Q: What surface of the target does the binder cover?

A: The site is a patch of helices and loops on an RNase H type-1 domain-containing protein from Endopterygota, mixing aromatic, polar and charged side chains. Every structure and every effect on binding here comes from computation, not experiment.

Q: The target's sequence is: MSKYGGFQKDADGFVQVYTDGSCEGNGTANASAGYGVYFGDKHPLNTSQPVSGRATNNCGEIQAATRALQLAREQGVDRVAINTDSKFLIDSATKWVPGWKQNDWTLANGGPVKNKSDFVALDREMSRGGMQVKWNHVDAHRGNHGNERADQLARKGSEMYRNQRR

The starting minibinder, our first running best, is: DDDDSDSDSDSDGELSEEEEYLRYAADMYLRYVRKNKLDQKEAVKLFEKLFSEDQRMMLKAMYGNPEGMSVEELVEALLRR

A model of the two together, with the target as the first chain:
Amino acid sequence: MSKYGGFQKDADGFVQVYTDGSCEGNGTANASAGYGVYFGDKHPLNTSQPVSGRATNNCGEIQAATRALQLAREQGVDRVAINTDSKFLIDSATKWVPGWKQNDWTLANGGPVKNKSDFVALDREMSRGGMQVKWNHVDAHRGNHGNERADQLARKGSEMYRNQRR
Amino acid sequence: DDDDSDSDSDSDGELSEEEEYLRYAADMYLRYVRKNKLDQKEAVKLFEKLFSEDQRMMLKAMYGNPEGMSVEELVEALLRR
Repeated sequence: MSKYGGFQKDADGFVQVYTDGSCEGNGTANASAGYGVYFGDKHPLNTSQPVSGRATNNCGEIQAATRALQLAREQGVDRVAINTDSKFLIDSATKWVPGWKQNDWTLANGGPVKNKSDFVALDREMSRGGMQVKWNHVDAHRGNHGNERADQLARKGSEMYRNQRR
Repeated sequence: DDDDSDSDSDSDGELSEEEEYLRYAADMYLRYVRKNKLDQKEAVKLFEKLFSEDQRMMLKAMYGNPEGMSVEELVEALLRR
């Protein structure tokens, strides 16, 4: 059994991945943020990373999804289900980004889309072809094992962020 | 964890997680109202369907005065932007 081939799949063949962001002190100068990507217990692709850029939970959510797609693609996966407790991530990926792309990344009131670089990176991964992506919302407080493990990985990523701020 | 901490201190204009969601959700609402040319009554009805009382209070704080502003006044303020 290959360590890199032990993906869990749903009935339609979508590889299951759980993503989460974590942020301490959100909105303050001392905020730290990280993200987690969970493919399964002891899976070699499980990842904890500090958020790049400004430390917010929503940045972590976007970056986690982008990283999950990159990791799956590197393994030849062509069907991925992102399991997340973030309505922000799901709505941005499925509803808001398509609209913003048509309006040159400008809000209806004429203001700019914040976090544009993170959204563009996610959109690029989703748009490269060769991979179908679907989105599953999971409740953070319902004892979902994958979501809990993604949260643990994300908190570890936030700790890494904090430790890098010397 | 206690994500109730204030996000209004010395941050570089970063919105709280909930405020950031509402900014983008309100953007989509405004786009829909303008594209479909909803009248004020229709726009208010849709707004009340899409946003909870707590979310409406946050939107009032973001775009106006959270006390004394009706939903009708908030929708008008959003549409005038």

The binder edit p.Ser11Thr changes a loop residue whose contacts are unknown, since the start has no reliable pose. Is the variant predicted to bind more strongly or more weakly?

A: Neither; about equally. The pose stays uncertain, and the edit is dropped.

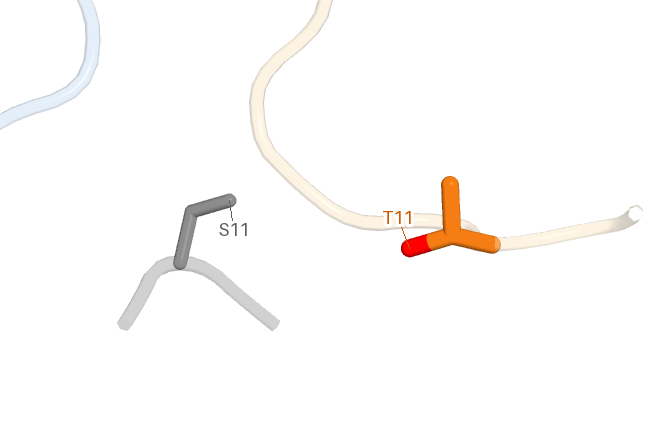
The p.Ser11Thr site, with the old binder laid onto the new pose and no target residue near enough to draw (in close-ups, old side chains are gray, new ones orange and target residues blue). These views use one predicted model apiece and draw its polar contacts as dashes; only those that persist from model to model count as bonds in the text.

Q: Binder Asp27, in helix 1, also lacks known contacts. What's the verdict on p.Asp27Leu?

A: Unfavourable, with weaker predicted binding. Leucine gives up a charge and hydrogen bonding, but with neither pose trustworthy, contacts cannot explain the loss.

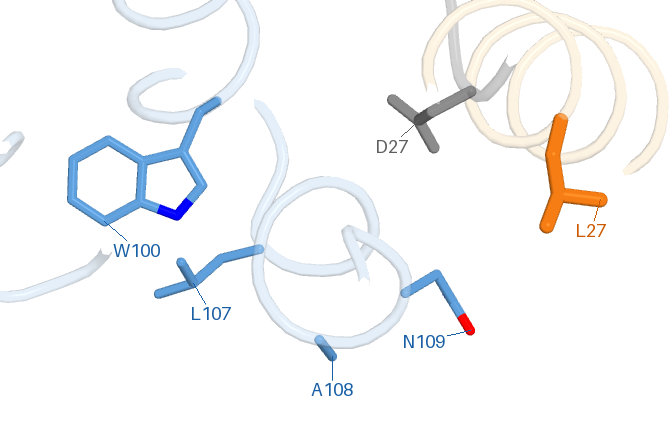
The p.Asp27Leu edit beside target Trp100, Leu107, Ala108 and Asn109.

Q: Assume p.Met28Phe + p.Met58Thr were introduced, in helices 1 and 3, again with the old contacts unknown. Is binding predicted to drop?

A: No, it's predicted to rise sharply, and this becomes the running best. A credible pose appears, with binder Phe28 against target Lys95 and Trp96, while Thr58 makes no lasting contact. A rigid ring plausibly suits the tryptophan and the lysine's hydrocarbon stem, though the two edits aren't separated.

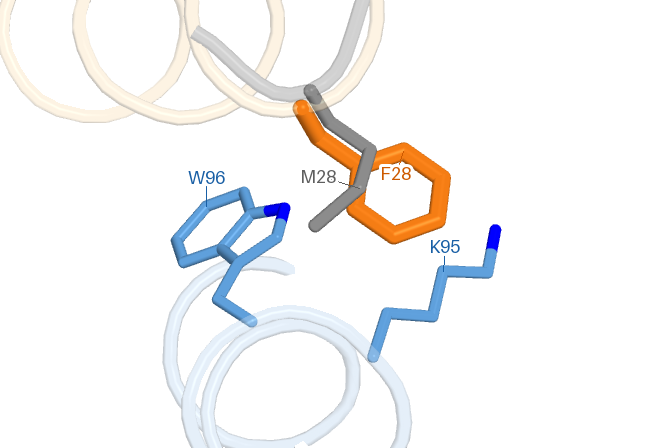
The p.Met28Phe edit beside target Lys95 and Trp96.

Q: Binder Asp27 now hydrogen-bonds to target Trp100 and the Ala108 backbone, and rests on Leu107. Binder Arg31 lies against target Asn103 and Ala108 and bonds to the Thr106 backbone. Is p.Asp27Ser + p.Arg31Thr modelled as stronger or weaker than the running best?

A: Weaker. Ser27 keeps Leu107 and Ala108 but loses the Trp100 bond, and Thr31 only grazes Ala108. Either shortened side chain could be responsible.

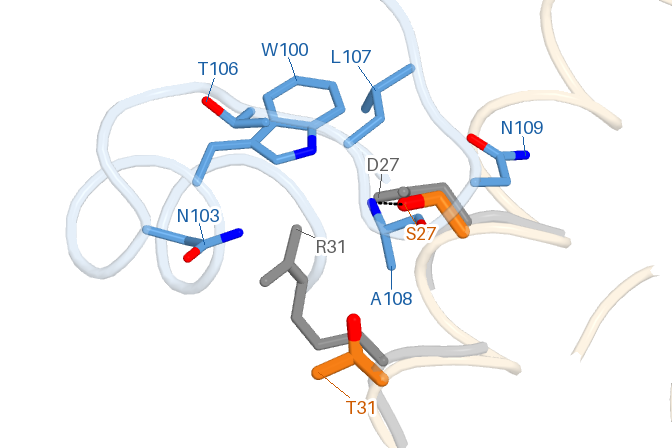
The p.Asp27Ser + p.Arg31Thr edits near target Trp100, Asn103, Thr106 and Ala108.

Q: In binder helix 1, Tyr21 nestles against target Lys87, Phe88, Asp91 and Trp96, hydrogen-bonding to Asp91. Binder Phe28 covers target Lys95 and Trp96, and binder Leu30 meets target Ala108. What's the verdict on p.Tyr21Trp + p.Phe28Met + p.Leu30Lys?

A: Very unfavourable: predicted binding falls steeply, and no reliable pose remains. Losing a hydroxyl, losing a ring and charging a nonpolar contact could each contribute.

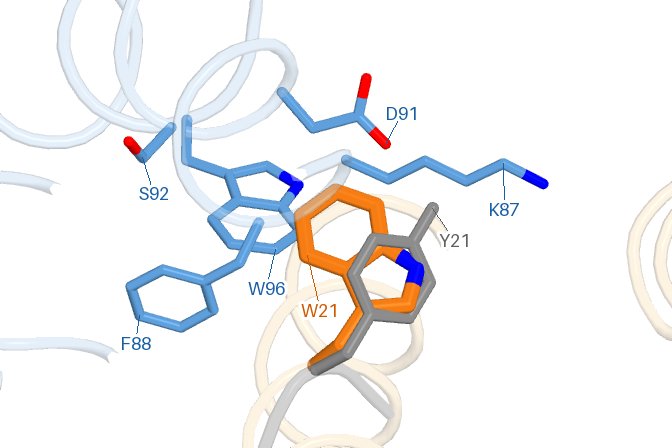
The p.Tyr21Trp edit, laid onto the earlier pose, near target Lys87, Phe88, Asp91 and Trp96.

Q: Assume p.Asp6Asn + p.Tyr21Pro + p.Ala25Met were introduced. Binder loop residue Asp6 has no stable contact, Tyr21 has those just described, and Ala25 brushes target Trp96. Is binding predicted to drop?

A: Yes, heavily, and the pose becomes uncertain. Proline removes the ring and tends to break helices, while methionine may crowd Trp96, but neither can be blamed alone.

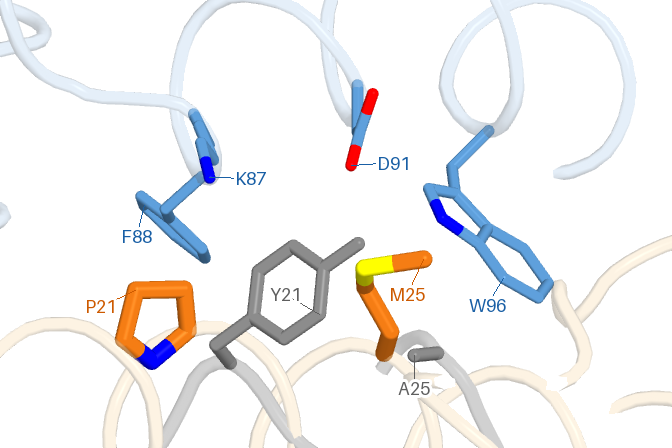
The p.Tyr21Pro + p.Ala25Met edits near target Lys87, Phe88, Asp91 and Trp96.

Q: Take p.Asp27Ser alone, changing the binder's partner for target Trp100, Leu107 and Ala108. Is the expected binding stronger or weaker?

A: Weaker. The Trp100 hydrogen bond goes again while the other two contacts stay, and binder Arg23 and Arg31 settle against target Leu107 without making up for it. Aspartate probably accepts a bond from the tryptophan's ring NH that serine is too short to reach and leucine cannot form.

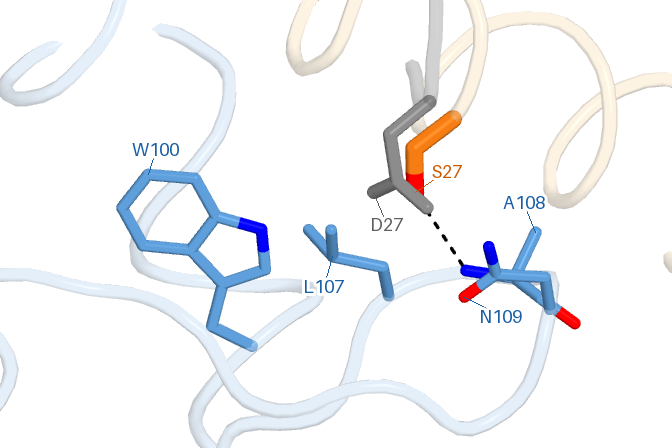
The p.Asp27Ser edit beside target Trp100, Leu107, Ala108 and Asn109.

Q: Binder loop residue Asp12 has no lasting hold on the target. What's the verdict on p.Asp12Leu?

A: Neutral. Predicted binding is about unchanged, so the edit isn't kept. Leu12 finds no partner either, and a new salt bridge from binder Glu14 to target Arg54 brings no clear gain.

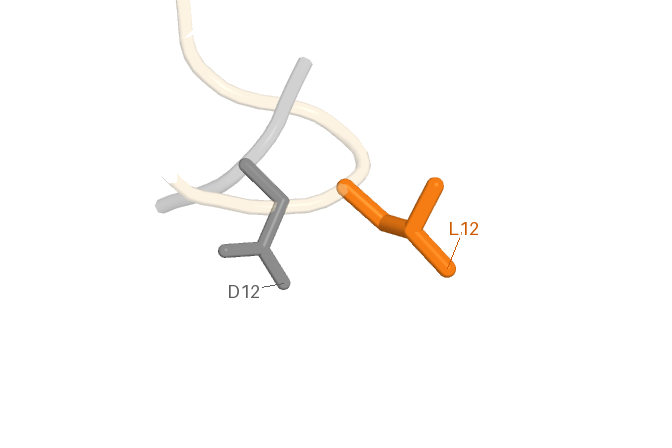
The p.Asp12Leu site, with the old binder laid onto the new pose and no target residue near enough to draw.

Q: Binder Glu20, in helix 1, touches and hydrogen-bonds to target Asn58. Assume p.Glu20Lys were introduced. Is binding predicted to drop?

A: Yes, by a large margin, leaving no dependable pose. Lysine cannot accept a hydrogen bond as glutamate does, and its positive charge is probably unwelcome on a surface that includes target Arg54.

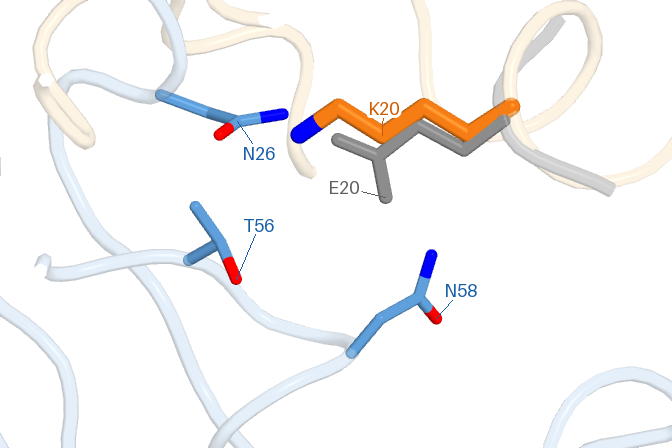
The p.Glu20Lys edit, laid onto the earlier pose, near target Asn26, Thr56 and Asn58.

Q: Binder loop residue Asp10 makes no consistent contact. Is p.Asp10Gly predicted to be stronger or weaker?

A: Neither; it's about equivalent and is left behind. Glycine stays unengaged too, suggesting this position contributes little.

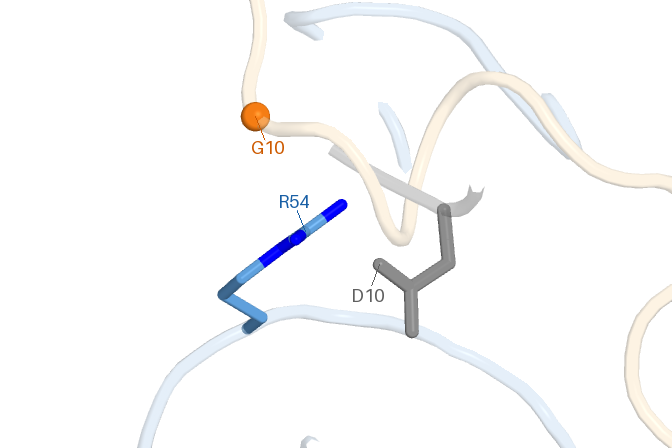
The p.Asp10Gly site near target Arg54, with the old binder laid onto the new pose.

Q: Binder Asp6 has no partner. In helix 1, Glu17 touches and hydrogen-bonds to target Asn57, and Arg23 skims target Leu107, Pro112 and Lys114. What's the verdict on p.Asp6Thr + p.Glu17Asp + p.Arg23Tyr?

A: Favourable: predicted binding improves, and all three enter the running best. Thr6 remains free, Asp17 bonds to target Asn26 instead, and Tyr23 lies against Leu107 and Lys114. Binder Tyr24 also gains target Val113. A neutral ring may suit a leucine and lysine better than arginine does, but no edit earns the credit alone.

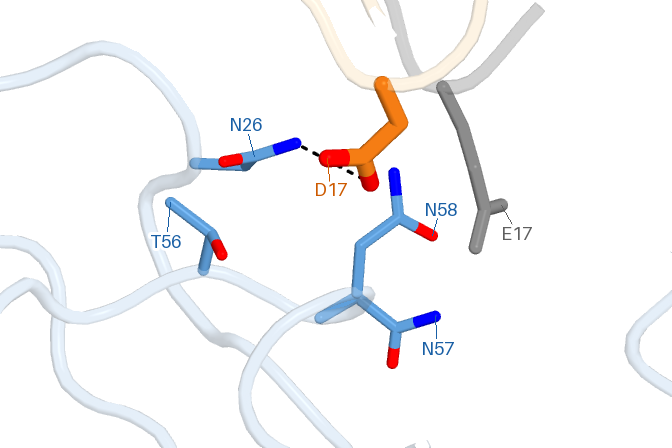
The p.Glu17Asp edit near target Asn26, Thr56, Asn57 and Asn58.

Q: Binder Arg31 currently rests on target Ala108. Assume p.Arg31Thr were introduced alone. Is binding predicted to drop?

A: No, it's predicted to stay level, and arginine is retained. Thr31 hardly reaches Ala108, so that contact seems dispensable. This fits the serine causing the earlier pair's loss, although the background has since changed.

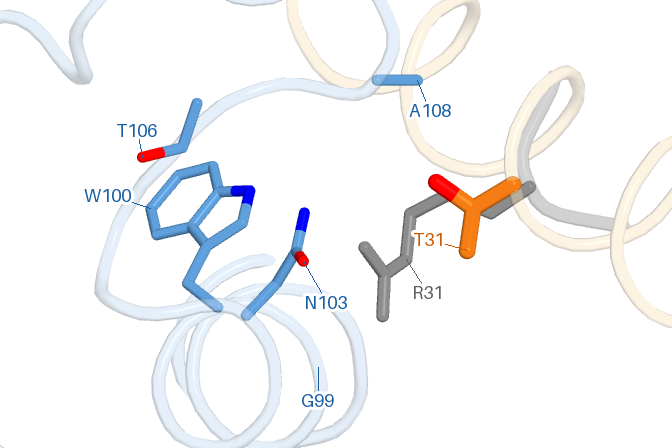
The p.Arg31Thr edit near target Trp100, Asn103, Thr106 and Ala108.

Q: Binder Tyr63, in helix 3, has no sustained target contact. Is p.Tyr63Val modelled as stronger or weaker?

A: Stronger, making it the running best. Val63 doesn't engage the target either, but helix 1's contacts shift. Binder Asp17 now meets target Asn58 and bonds to it through its own backbone, and binder Glu20 forms a salt bridge with target Arg54. Binder Tyr23 and Tyr24 lose their packing against target Lys114 and Val113, respectively. The smaller side chain may let the helices settle differently, though the contacts don't show how.

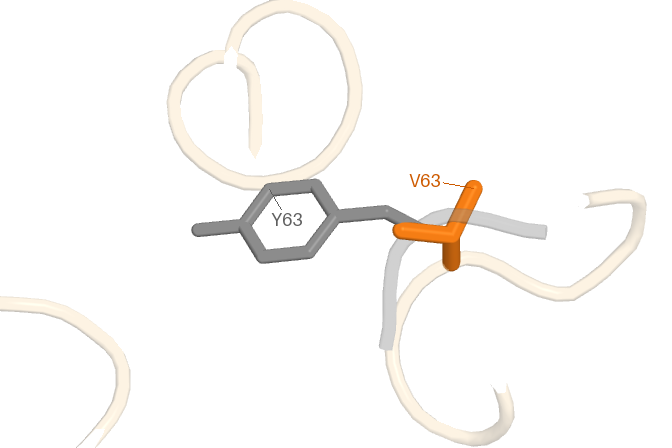
The p.Tyr63Val site, with no target residue near enough to draw.

Q: Binder Arg31 now bonds to the target's Thr106 backbone and touches Ala108, while the backbone of the binder's terminal Arg81 bonds to target Lys114. What's the verdict on p.Arg31Gln + p.Arg81Gln?

A: Neutral, with similar predicted binding, so neither is kept. Gln31 preserves both contacts and adds a bond to Asn103, while Gln81 lets go. Binder Leu79 gains a backbone bond to target Asn109, and binder Tyr24 loses target Leu107. These changes may cancel or simply matter little.

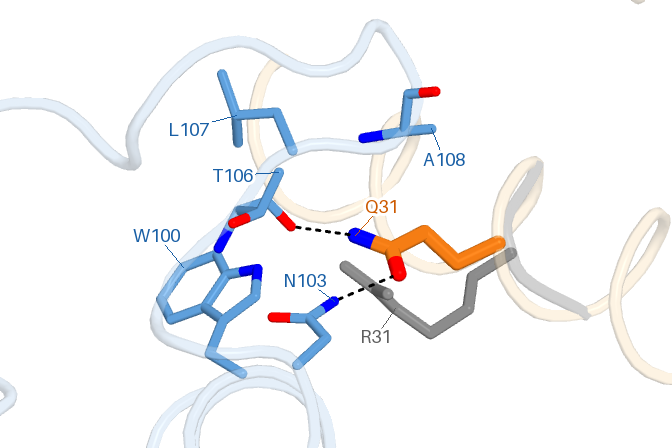
The p.Arg31Gln edit near target Asn103, Thr106, Leu107 and Ala108.

Q: Binder Tyr21 still holds target Lys87, Phe88, Asp91 and Trp96. Binder Tyr24 sits among target Phe88, Trp96, Trp100, Leu107 and Phe119, bonding to the Lys114 backbone. Assume p.Tyr21Phe + p.Tyr24His were introduced. Is binding predicted to drop?

A: Yes, greatly. Phe21 keeps only Phe88 and Trp96, having no hydroxyl for Asp91. His24 retains the backbone bond and touches Lys114, but loses Phe88 and Leu107. Binder Glu20's salt bridge goes too, and new contacts from binder Leu15 and Asp17 don't compensate. The missing hydroxyl and the smaller, more polar ring are both plausible causes.

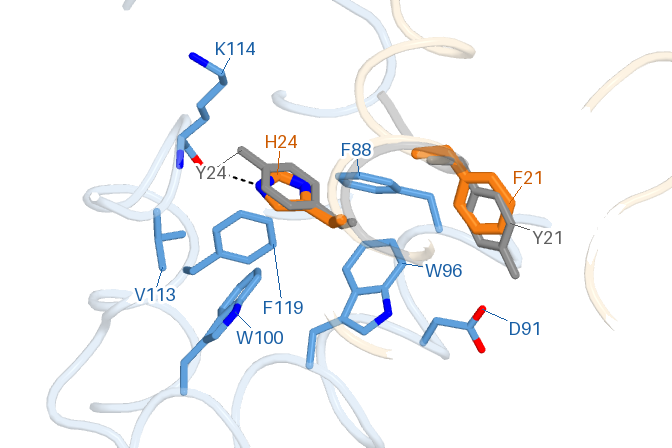
The p.Tyr21Phe + p.Tyr24His edits among target Phe88, Asp91, Trp96, Trp100, Lys114 and Phe119.

Q: Which design is best overall?

A: The one carrying p.Asp6Thr + p.Glu17Asp + p.Arg23Tyr + p.Met28Phe + p.Met58Thr + p.Tyr63Val. It has a confidently modelled interface and is predicted to bind far better than the start.

Its sequence is: DDDDSTSDSDSDGELSDEEEYLYYAADFYLRYVRKNKLDQKEAVKLFEKLFSEDQRMTLKAMVGNPEGMSVEELVEALLRR

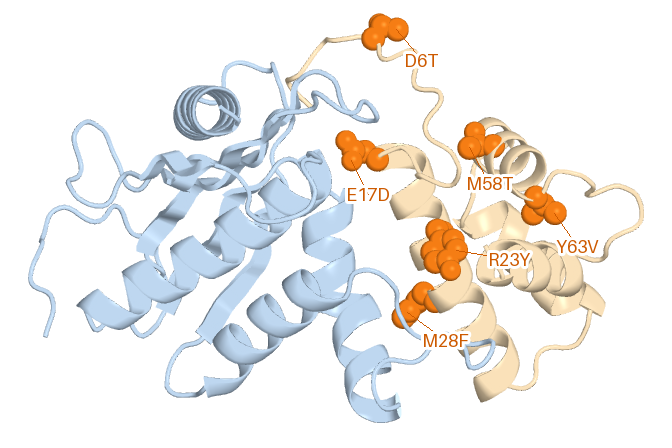
The final complex, with the target pale blue, the binder pale orange and side chains that differ from the start as orange spheres.

Q: What does this target want from a binder?

A: The predictions favor a helix presenting aromatic rings flanked by acidic side chains. Binder Tyr21, Tyr24 and Phe28 surround target Trp96, with Tyr21's hydroxyl reaching Asp91 and Tyr24 filling the hydrophobic site beside Phe88, Trp100 and Phe119. Binder Tyr23 adds cover for target Leu107. The support for these rings comes from combined edits, so their individual worth is uncertain.

Single edits favor glutamate at binder position 20, facing target Arg54 and Asn58, and aspartate at 27, facing target Trp100. Binder Asp17 adds polar contacts with target Asn26 and Asn58. Valine is preferred over tyrosine at 63, away from the interface, while position 31 and loop positions 10 to 12 appear tolerant.

The predictions argue against a positive charge at 20, serine or leucine at 27, and, more tentatively, replacing the tyrosines at 21 and 24 or the phenylalanine at 28.